# Designing a Minibinder for a BNR/Asp-Box Repeat Protein

The target is a BNR/Asp-box repeat protein from Chloroflexota, and the binder is a 77-residue minibinder.

Target sequence: MSWIGPEPDGFAIMPASVRIARPGLPDAHRIVTAIRCRGAAEGGAERAWIDLYTSDDEGESWQYMGRPVAHTGSWGNPPALIGIAGQPAGLCLTYGYRDAPYGIRARLSRDGGETWGVERVLRANGGNRDLGYPRTVQRSDGRFVTVYYFNDAPDGERYIAATIWD

Starting binder sequence: MLRIDKDYPVPVEAEADEADADDDDGGRRYRNFRVTLRRTDDPDDVMELDPDDDDDAEVIEAIVEVVDKPADEYEDS

A model of the two together, with the target as the first chain:
């Protein structure tokens, strides 16, 4: 039985979690989980998105917080989620984008996922949907490195790539 | 925005062999790899990652995780 996800009209897989300070309570912690979701749209078309859940009791219970990404393309892509150094409630969310223009995208939050900045496009030259599954780390100079698999031609071979960005 | 991508030599599986690795520290398994990043717009501009550098070690770990990604489970078997 799923305790996180879009019931009853979909399913959720491949979560990514991070622990941050609770807003307004700097000595308390919150787990924030982003999760890849899929469901049927009216008329049978597939929808895929990313939802956000939080736990203030170390994962014993979860509350829905929002949908930072309304559309990740056909079949969807799992998110990566990390905290941002120097920002107690900062979040960096990265994901593959599996519709044209195929690529890799990101969104940042400064408030624990309550609001998100404009979508950042890290790659937009994918050749088809066979890409993504990112992992993101933050270097000591504050820049992000997002690693993912990618293709850049409709029939092209896949390869491992990284983007260093800020 | 600086981007570094394309055709990195992916460190491999030495984990199965641990030939250098009876040091039993999981982080040290990356020390048997050479991992480089090559810019897509300048293939002669190559960055070799140092597994003993903390920043680079995190990038190497991320590369390993992407290489080992699970099969896409949203398709029915």
């Amino acid at each position: 039985m799923s305790w996180i996800g879009p019931e009853p009209d979909g399913f959720a897989i491949m979560p990514a979690s991070v622990r941050i300070a609770r807003p307004g309570l700097p000595d308390a912690h919150r787990i924030v989980t982003a999760i890849r979701c899929r469901g049927a749209a009216e008329g049978g078309a597939e929808r895929a998105w990313i939802d956000l859940y939080t736990s203030d009791d170390e994962g014993e219970s979860w509350q829905y917080m929002g949908r930072p990404v309304a559309h990740t393309g056909s079949w969807g892509n799992p998110p990566a989620l990390i905290g941002i150094a120097g920002q107690p409630a900062g979040l960096c969310l990265t994901y593959g984008y599996r519709d044209a223009p195929y690529g890799i995208r990101a969104r940042l939050s400064r408030d624990g996922g309550e609001t998100w900045g404009v979508e950042r496009v890290l790659r937009a030259n994918g050749g088809n949907r066979d890409l993504g599954y990112p992992r993101t780390v933050q270097r000591s100079d504050g820049r992000f490195v997002t690693v993912y698999y990618f293709n850049d031609a409709p029939d092209g071979e896949r390869y491992i790539a990284a983007t260093i960005w800020d | 925005m600086l981007r570094i991508d394309k055709d990195y030599p992916v460190p491999v599986e030495a984990e199965a062999d641990e030939a250098d690795a009876d040091d039993d520290d999981g982080g040290r398994r990356y020390r048997n790899f050479r991992v480089t990043l090559r810019r897509t717009d300048d293939p002669d501009d190559v960055m070799e990652l140092d597994p003993d550098d903390d920043d680079d070690a995190e990038v190497i770990e991320a590369i390993v995780e992407v290489v080992d990604k699970p099969a896409d489970e949203y398709e029915d078997s």

Every structure and every outcome described here is a model's prediction; none has been measured in an experiment.

## L2Y + V59A

The starting design is the best design so far. Two binder positions change. Leu2, in the N-terminal loop, makes only slight contact with the target's Trp165. Val59, on the binder's helix, rests against the target's Val145.

The predicted effect is strongly negative, and the starting design remains the best. The model cannot place this variant with confidence, so its new contacts cannot be read. Trimming Val59 to alanine leaves less nonpolar surface to offer Val145, which may contribute, but the two changes are not separated.

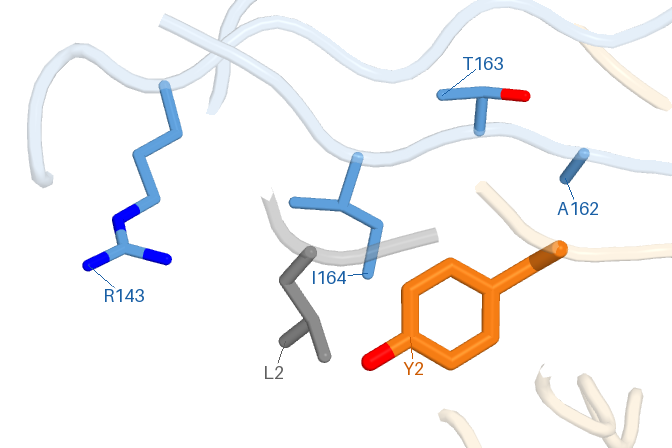
Close-up of L2Y, laid onto the earlier design's pose, with the old side chain gray, the new one orange and target residues Arg143, Ala162, Thr163 and Ile164 blue. Dashes in these pictures mark polar contacts in a single prediction; the discussion ignores those that don't recur across predictions.

## E58S + V59L + E65W

All three changes fall on the binder's helix. Glu58 lies against the target's Val137, Val59 against Val145, and Glu65 both touches Arg135 and forms a salt bridge with it.

This variant scores below the best design so far, which is kept. Ser58 now only grazes Val137, while Leu59 still meets Val145. Trp65 still covers Arg135, but it carries no charge to pair with the arginine, and that lost salt bridge is a likely part of the cost. The binder also shifts, and Ala62 loses its contact with Val147.

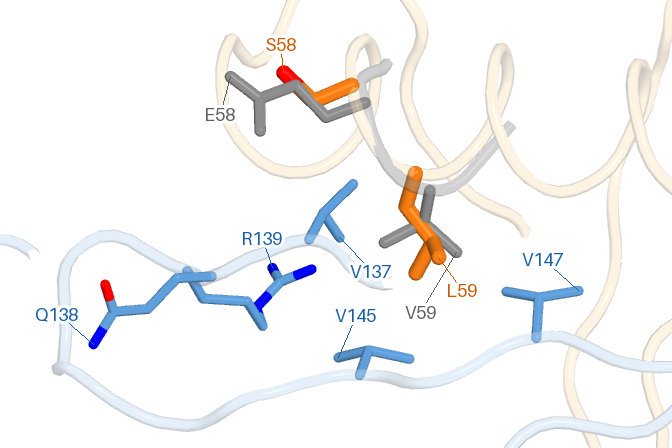
Close-up of V59L and E58S, with target residues Val137, Gln138, Arg139, Val145 and Val147.

## K6Q + Y8W + D55A

Lys6, in the N-terminal loop, has no steady contact with the target. Tyr8, in the same loop, lightly touches the target's Ala161 and Ala162. Asp55, on the helix, does more: it lies against Arg139 and Ser140, and its side chain hydrogen-bonds to Ser140, including that residue's backbone.

Predicted binding is sharply reduced, so none of the three changes is carried forward. The modelled pose is too uncertain to show what replaces the old contacts. Alanine cannot make the side-chain hydrogen bonds of Asp55, a plausible contributor, though the other two changes may matter as well.

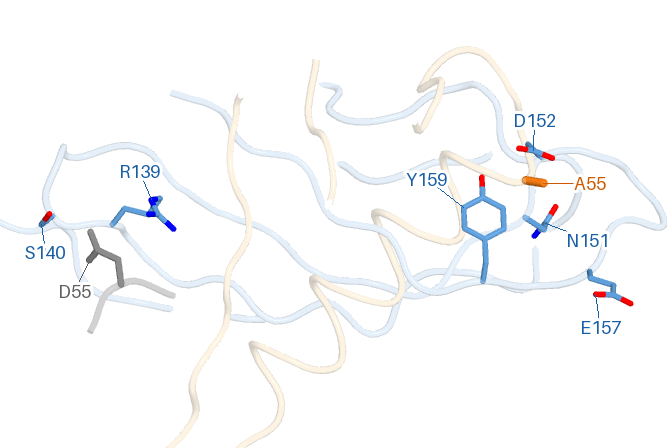
Close-up of D55A, laid onto the earlier design's pose, with target residues Arg139, Ser140, Asn151, Asp152, Glu157 and Tyr159.

## V59I + Y74L

Val59 is changed again, this time to a larger branched residue. Tyr74, near the end of the helix, touches the target's Arg36, and its backbone hydrogen-bonds to Arg38.

The predicted effect is negative, and the starting design still leads. Ile59 keeps the contact with Val145, but Leu74 holds nothing steadily. The binder shifts, and two salt bridges appear elsewhere, from Asp55 to Arg139 and from Asp76 to Arg38. These gains do not rescue the score; losing the contacts of Tyr74 may be one reason.

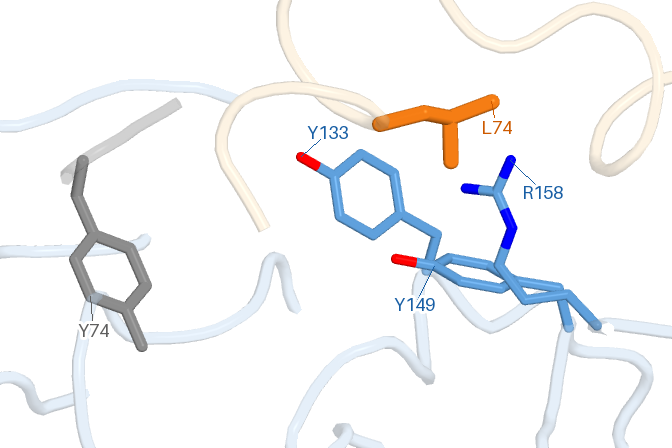
Close-up of Y74L, with the old binder laid onto the new pose and target residues Tyr133, Tyr149 and Arg158.

## A62G + V66Q + E75H

These helix positions meet different parts of the target. Ala62 rests on Val147. Val66 reaches Arg135, Val147, Tyr148 and Tyr149. Glu75 forms a salt bridge with Arg129.

The variant scores far below the best design so far, which stands unchanged. No reliable pose emerges. The changes remove nonpolar surface at 62, put a polar side chain at 66 and take away a negative charge at 75. Each could weaken the fit, and the result does not say which matters most.

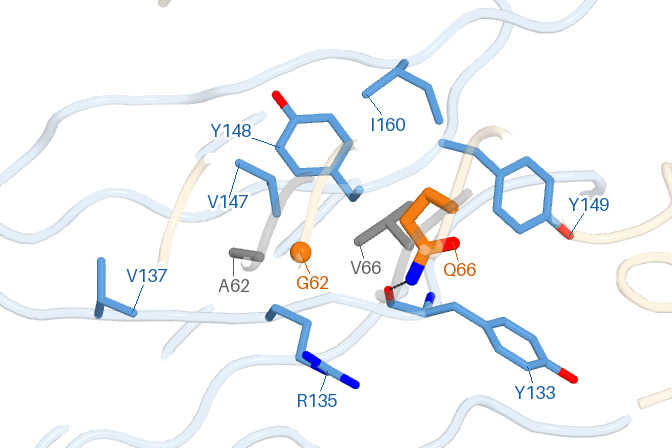
Close-up of V66Q and A62G, with target residues Tyr133, Arg135, Val137, Val147, Tyr148, Tyr149 and Ile160.

## R3D + K6F + I63V

Arg3 and Lys6, both in the N-terminal loop, have no steady target contact. Ile63, on the helix, lies against the target's Val147.

The prediction is much worse for this trio, and the earlier design is retained. Its pose is not trustworthy enough to reveal new contacts. Valine is smaller than isoleucine and may fill the space beside Val147 less well, but the old contacts alone do not explain so large a drop.

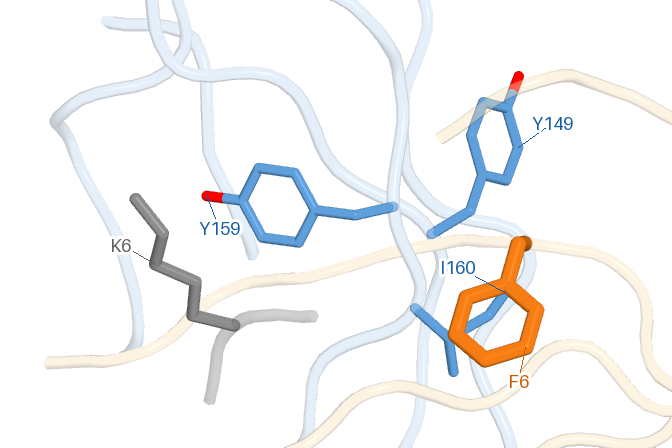
Close-up of K6F, laid onto the earlier design's pose, with target residues Tyr149, Tyr159 and Ile160.

## L2I + D5E

Both changes are conservative and both lie in the N-terminal loop. Leu2 lightly touches Trp165; Asp5 has no steady contact.

Scores fall below those of the best design so far, and neither change is kept. Yet Ile2 gains a backbone hydrogen bond with the target's Ala162 and lies against Ile164, while Glu5 remains without a steady contact. As the binder shifts, Met1 meets Arg123, Arg3 meets Tyr159, and Ile4 pairs through its backbone with Ile160. The added contacts do not explain the poorer outcome.

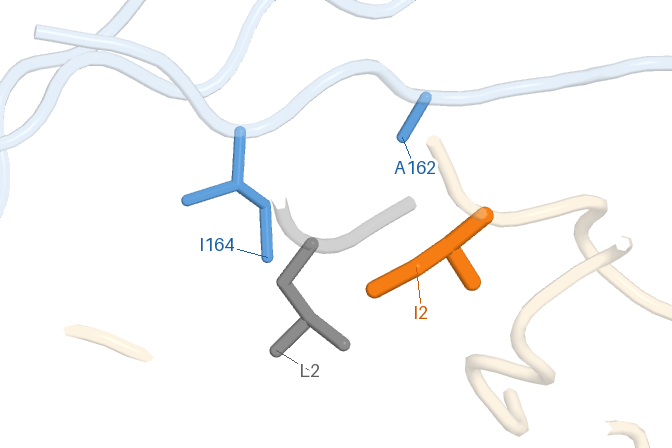
Close-up of L2I, with the old binder laid onto the new pose and target residues Ala162 and Ile164.

## R39N + E58P + Y74D

Arg39, on the binder's second strand, has no steady target contact. Glu58 lies against Val137 from the helix, and Tyr74 touches Arg36 while its backbone hydrogen-bonds to Arg38.

The predicted effect is negative by a wide margin; the starting design stays in place. The interface is not confidently modelled. Proline generally disrupts a helix, so E58P is a likely source of trouble, although its effect is not isolated here.

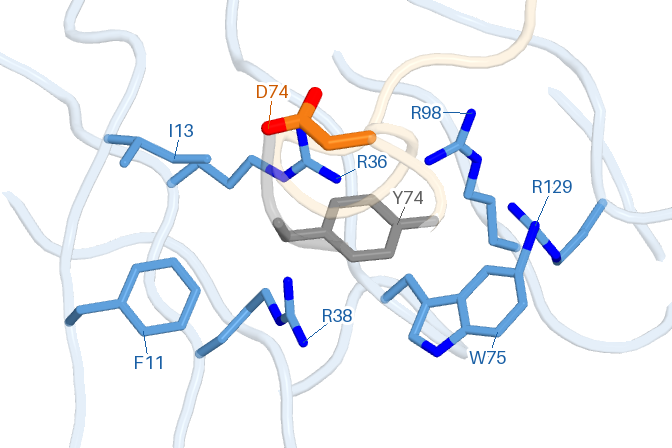
Close-up of Y74D, laid onto the earlier design's pose, with target residues Phe11, Ile13, Arg36, Arg38, Trp75, Arg98 and Arg129.

## Y8P + D56I

Tyr8, in the loop, brushes Ala161 and Ala162. Asp56, on the helix, forms a salt bridge with the target's Arg139.

Predicted binding is greatly reduced, and both original residues are retained. The variant has no dependable pose. Isoleucine has no charge with which to answer Arg139, a probable part of the loss, while Y8P also removes an aromatic side chain.

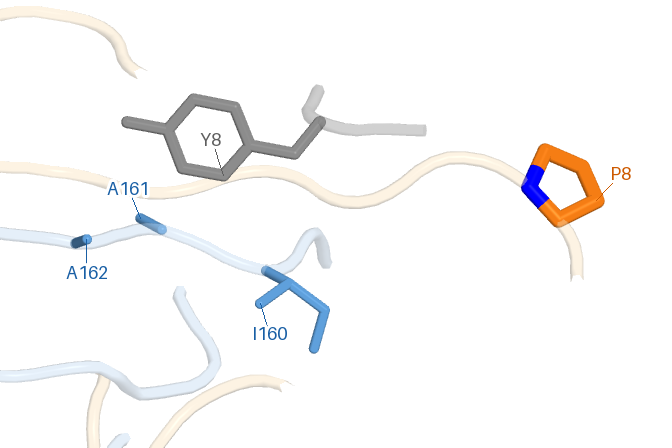
Close-up of Y8P, laid onto the earlier design's pose, with target residues Ile160, Ala161 and Ala162.

## V59I + E65A + Y74D

Three helix residues change together: Val59, against Val145; Glu65, in contact and in a salt bridge with Arg135; and Tyr74, which touches Arg36 and hydrogen-bonds to Arg38 through its backbone.

This combination also scores below the best design so far, which does not change. Ile59 still meets Val145, and Ala65 still touches Arg135, but without the salt bridge. Asp74 moves to Arg38 and Trp75. The binder shifts, bringing Val66 to Ile160 and Lys69 near the like-charged Arg158. The missing charge at 65 is a reasonable suspect, not a proven cause.

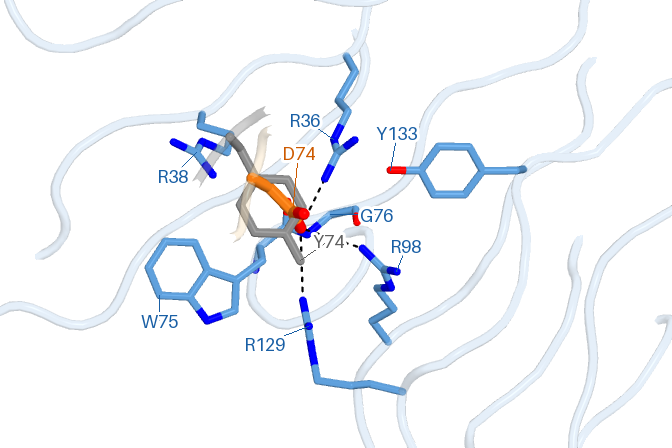
Close-up of Y74D, with target residues Arg36, Arg38, Trp75, Gly76, Arg98, Arg129 and Tyr133.

## D5P + T40I + E73R

None of the three original residues has a steady target contact. Asp5 is in the N-terminal loop, Thr40 in another loop and Glu73 near the end of the helix.

The predicted effect is positive, and all three changes are carried forward in a new best design so far. Pro5 lightly touches Arg143, Ile40 lightly touches Arg123 and Tyr159, and Arg73 has no steady contact. The binder shifts: Glu13 now meets Tyr159 and Ala14 meets Ile160. Against this, Val66 leaves Arg135, and Lys69 comes near that same positive residue. The firmer strand contacts may help, but no single change can be credited.

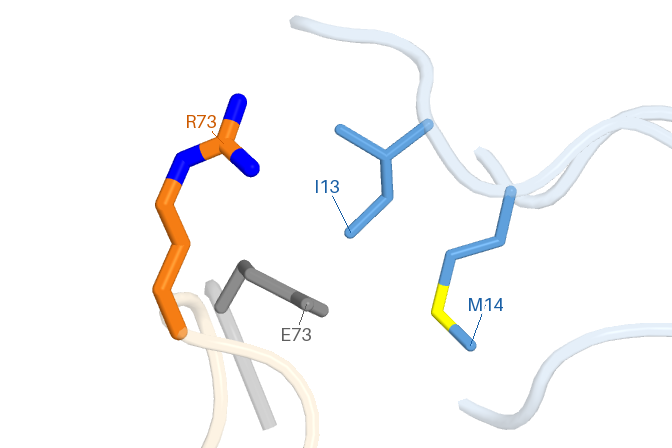
Close-up of E73R, with target residues Ile13 and Met14.

## P9R + D56A + I63L

Pro9, just before the binder's first strand, lightly touches Val121, Leu122, Thr163, Ile164 and Trp165. Asp56 forms its salt bridge with Arg139, and Ile63 lies against Val147.

The variant falls far short of the best design so far, so the version with Pro5, Ile40 and Arg73 continues. Arg9 moves to Tyr159, Ala56 has no steady contact, and Leu63 keeps Val147. Pro5 gains Leu122 and Trp165, and Ile40 settles on Tyr159, but the first strand loses ground: Val10 no longer pairs with Ile164, Val12 leaves Ala162 and Ala14 leaves Ile160. The loss of strand contacts and of the charge at 56 together offer a likely explanation.

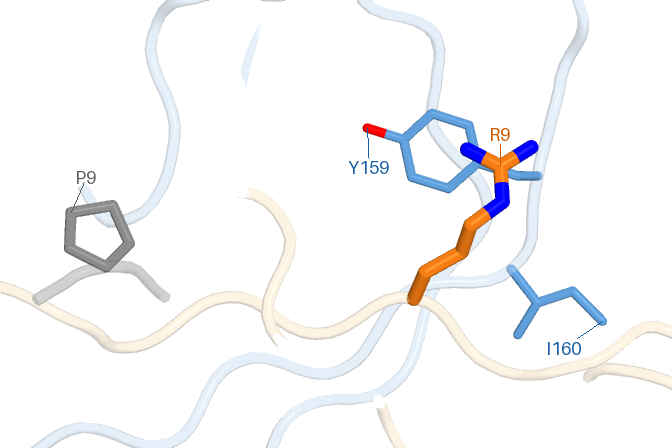
Close-up of P9R, with the old binder laid onto the new pose and target residues Tyr159 and Ile160.

## P9V + A14P

Pro9 has the same light contacts as before. Ala14, on the first strand, rests on the target's Ile160 and pairs with it through a backbone hydrogen bond.

Scores drop far below the best design so far, and both positions keep their original residues. The model gives no confident arrangement for the variant. Proline's backbone lacks the N–H group found in other residues, so it is a poor candidate for a strand position paired through its backbone. P9V may also contribute.

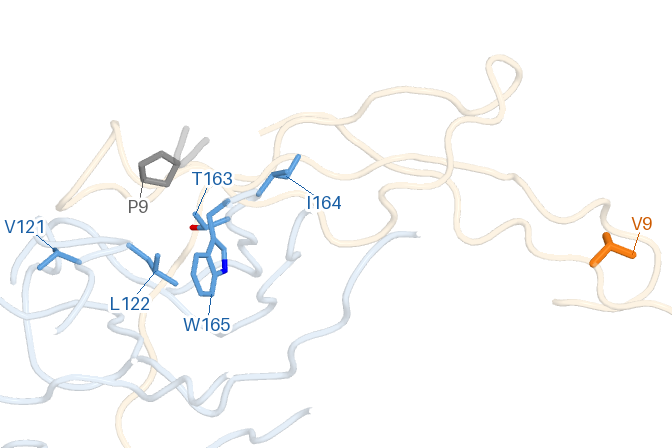
Close-up of P9V, laid onto the earlier design's pose, with target residues Val121, Leu122, Thr163, Ile164 and Trp165.

## V67Y + P70Q

Val67 lies against the target's Ile160 from the helix. Pro70, further along the same helix, has no steady contact.

Predicted binding is improved, and Tyr67 and Gln70 join the best design so far. Tyr67 touches Ile160 only lightly, whereas Gln70 meets Tyr149 and Ile160 and hydrogen-bonds to Arg158. Val66 regains Arg135, and Arg73 forms a salt bridge with the target's Asp130. Replacing a helix proline with a residue that can reach the target is a plausible benefit, though V67Y came with it.

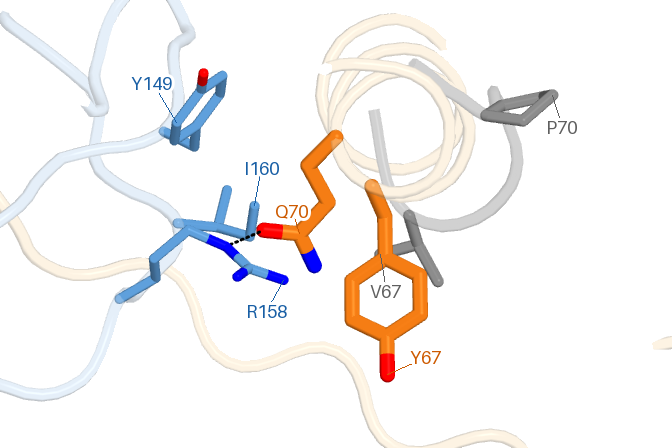
Close-up of P70Q and V67Y, with the old binder laid onto the new pose and target residues Tyr149, Arg158 and Ile160.

## A14L + I40L + R73E

Ala14 rests on Ile160 and pairs with its backbone. Ile40 lightly touches Arg123 and Tyr159. Arg73 forms a salt bridge with Asp130 and touches Tyr149 and Arg158, the latter a neighbor of like charge.

The predicted effect is strongly negative, leaving the best design so far as it was. Leu14 still meets Ile160, but its backbone pairing is gone; Leu40 barely reaches Arg123, and Glu73 barely reaches Arg158. The shifted binder also loses Tyr8's contacts with Ile164 and Asp166, and Glu13's with Tyr159. Reversing the charge at 73 rules out the salt bridge with Asp130, one likely cost among several.

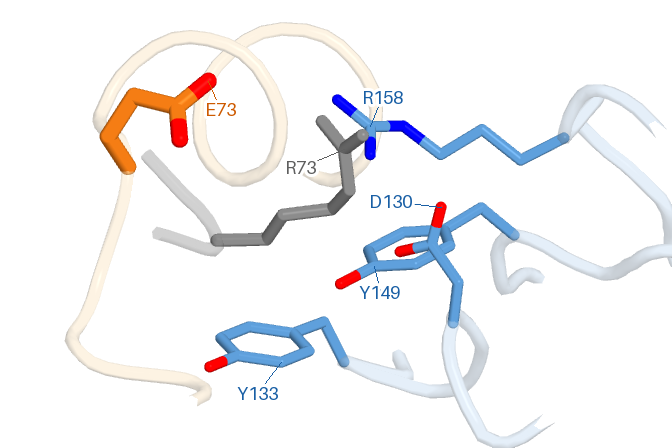
Close-up of R73E, with target residues Asp130, Tyr133, Tyr149 and Arg158.

## I4G + K6Q + Q70L

Ile4, in the N-terminal loop, lies against the target's Ile164, while Lys6 has no steady contact. Gln70, on the helix, touches Tyr149 and Ile160 and hydrogen-bonds to Arg158.

This variant scores above the best design so far and replaces it, with all three changes kept. Gly4 and Gln6 have no steady contact. Leu70 stays against Tyr149 and Arg158 but gives up the hydrogen bond, and Arg3 comes near the like-charged Arg139. Leucine's nonpolar surface may suit Tyr149, but the listed contacts do not clearly account for the gain.

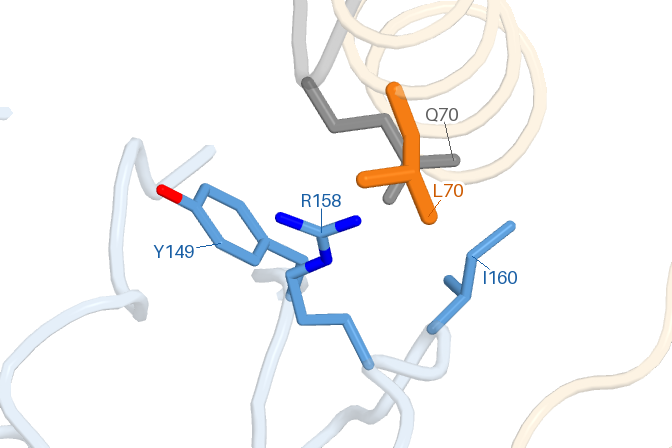
Close-up of Q70L, with target residues Tyr149, Arg158 and Ile160.

## The Overall Best Design

The last variant is the best overall, and its predicted improvement over the starting design is large. It carries I4G, D5P, K6Q, T40I, V67Y, P70L and E73R.

Final binder sequence: MLRGPQDYPVPVEAEADEADADDDDGGRRYRNFRVTLRRIDDPDDVMELDPDDDDDAEVIEAIVEVYDKLADRYEDS

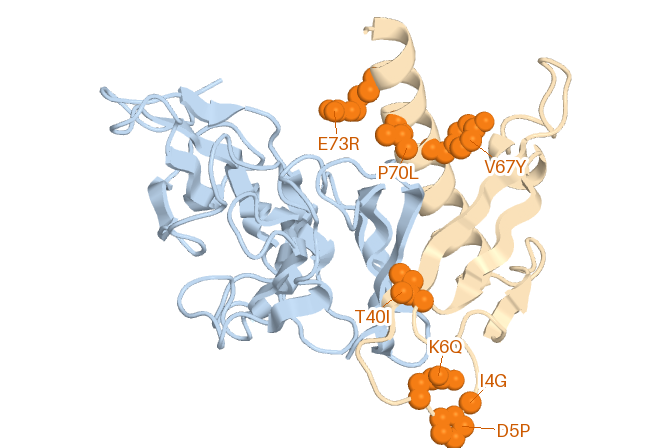
The whole final complex, with the target pale blue, the binder pale orange and the side chains that differ from the start shown as orange spheres.

## What This Target Wants from a Binder

The predictions favor a binder that presents two surfaces: a first strand that pairs with the target's edge, and a helix that combines acidic and nonpolar side chains.

On the strand, Val10, Val12 and Ala14 pair through their backbones with the target's Ile164, Ala162 and Ile160. Small or nonpolar residues suit this stretch. Proline and leucine at 14 both appear in much poorer variants, so alanine is the safer choice, although other changes came with each. Just before the strand, Tyr8 and Pro9 are also best left alone on present evidence.

On the helix, negative charge belongs opposite the target's arginines. Asp56 pairs with Arg139 and Glu65 with Arg135, and every variant that removes either charge scores lower. Asp55 adds hydrogen bonds to Ser140. Between these acids, Val59, Ala62, Ile63 and Val66 meet a nonpolar patch that includes Val145 and Val147. Even similar nonpolar replacements at 59 and 63 fail to help in the combinations tried, so keeping the contact is not enough to ensure a good score.

Near the helix's end, position 70 favors a residue that reaches Tyr149 and Arg158; glutamine and then leucine accompany improvements. Arg73 can pair with Asp130, despite the nearby positive charges of Arg98 and Arg158. Tyr74 is worth keeping: leucine and aspartate there appear only in poorer variants, and in the final model the tyrosine hydrogen-bonds to Arg158.

The predictions advise against proline within the helix, loss of the acids facing arginine, and disruption of the strand pairing. They also counsel caution: changes were tested in groups, and more contacts did not always mean a better prediction.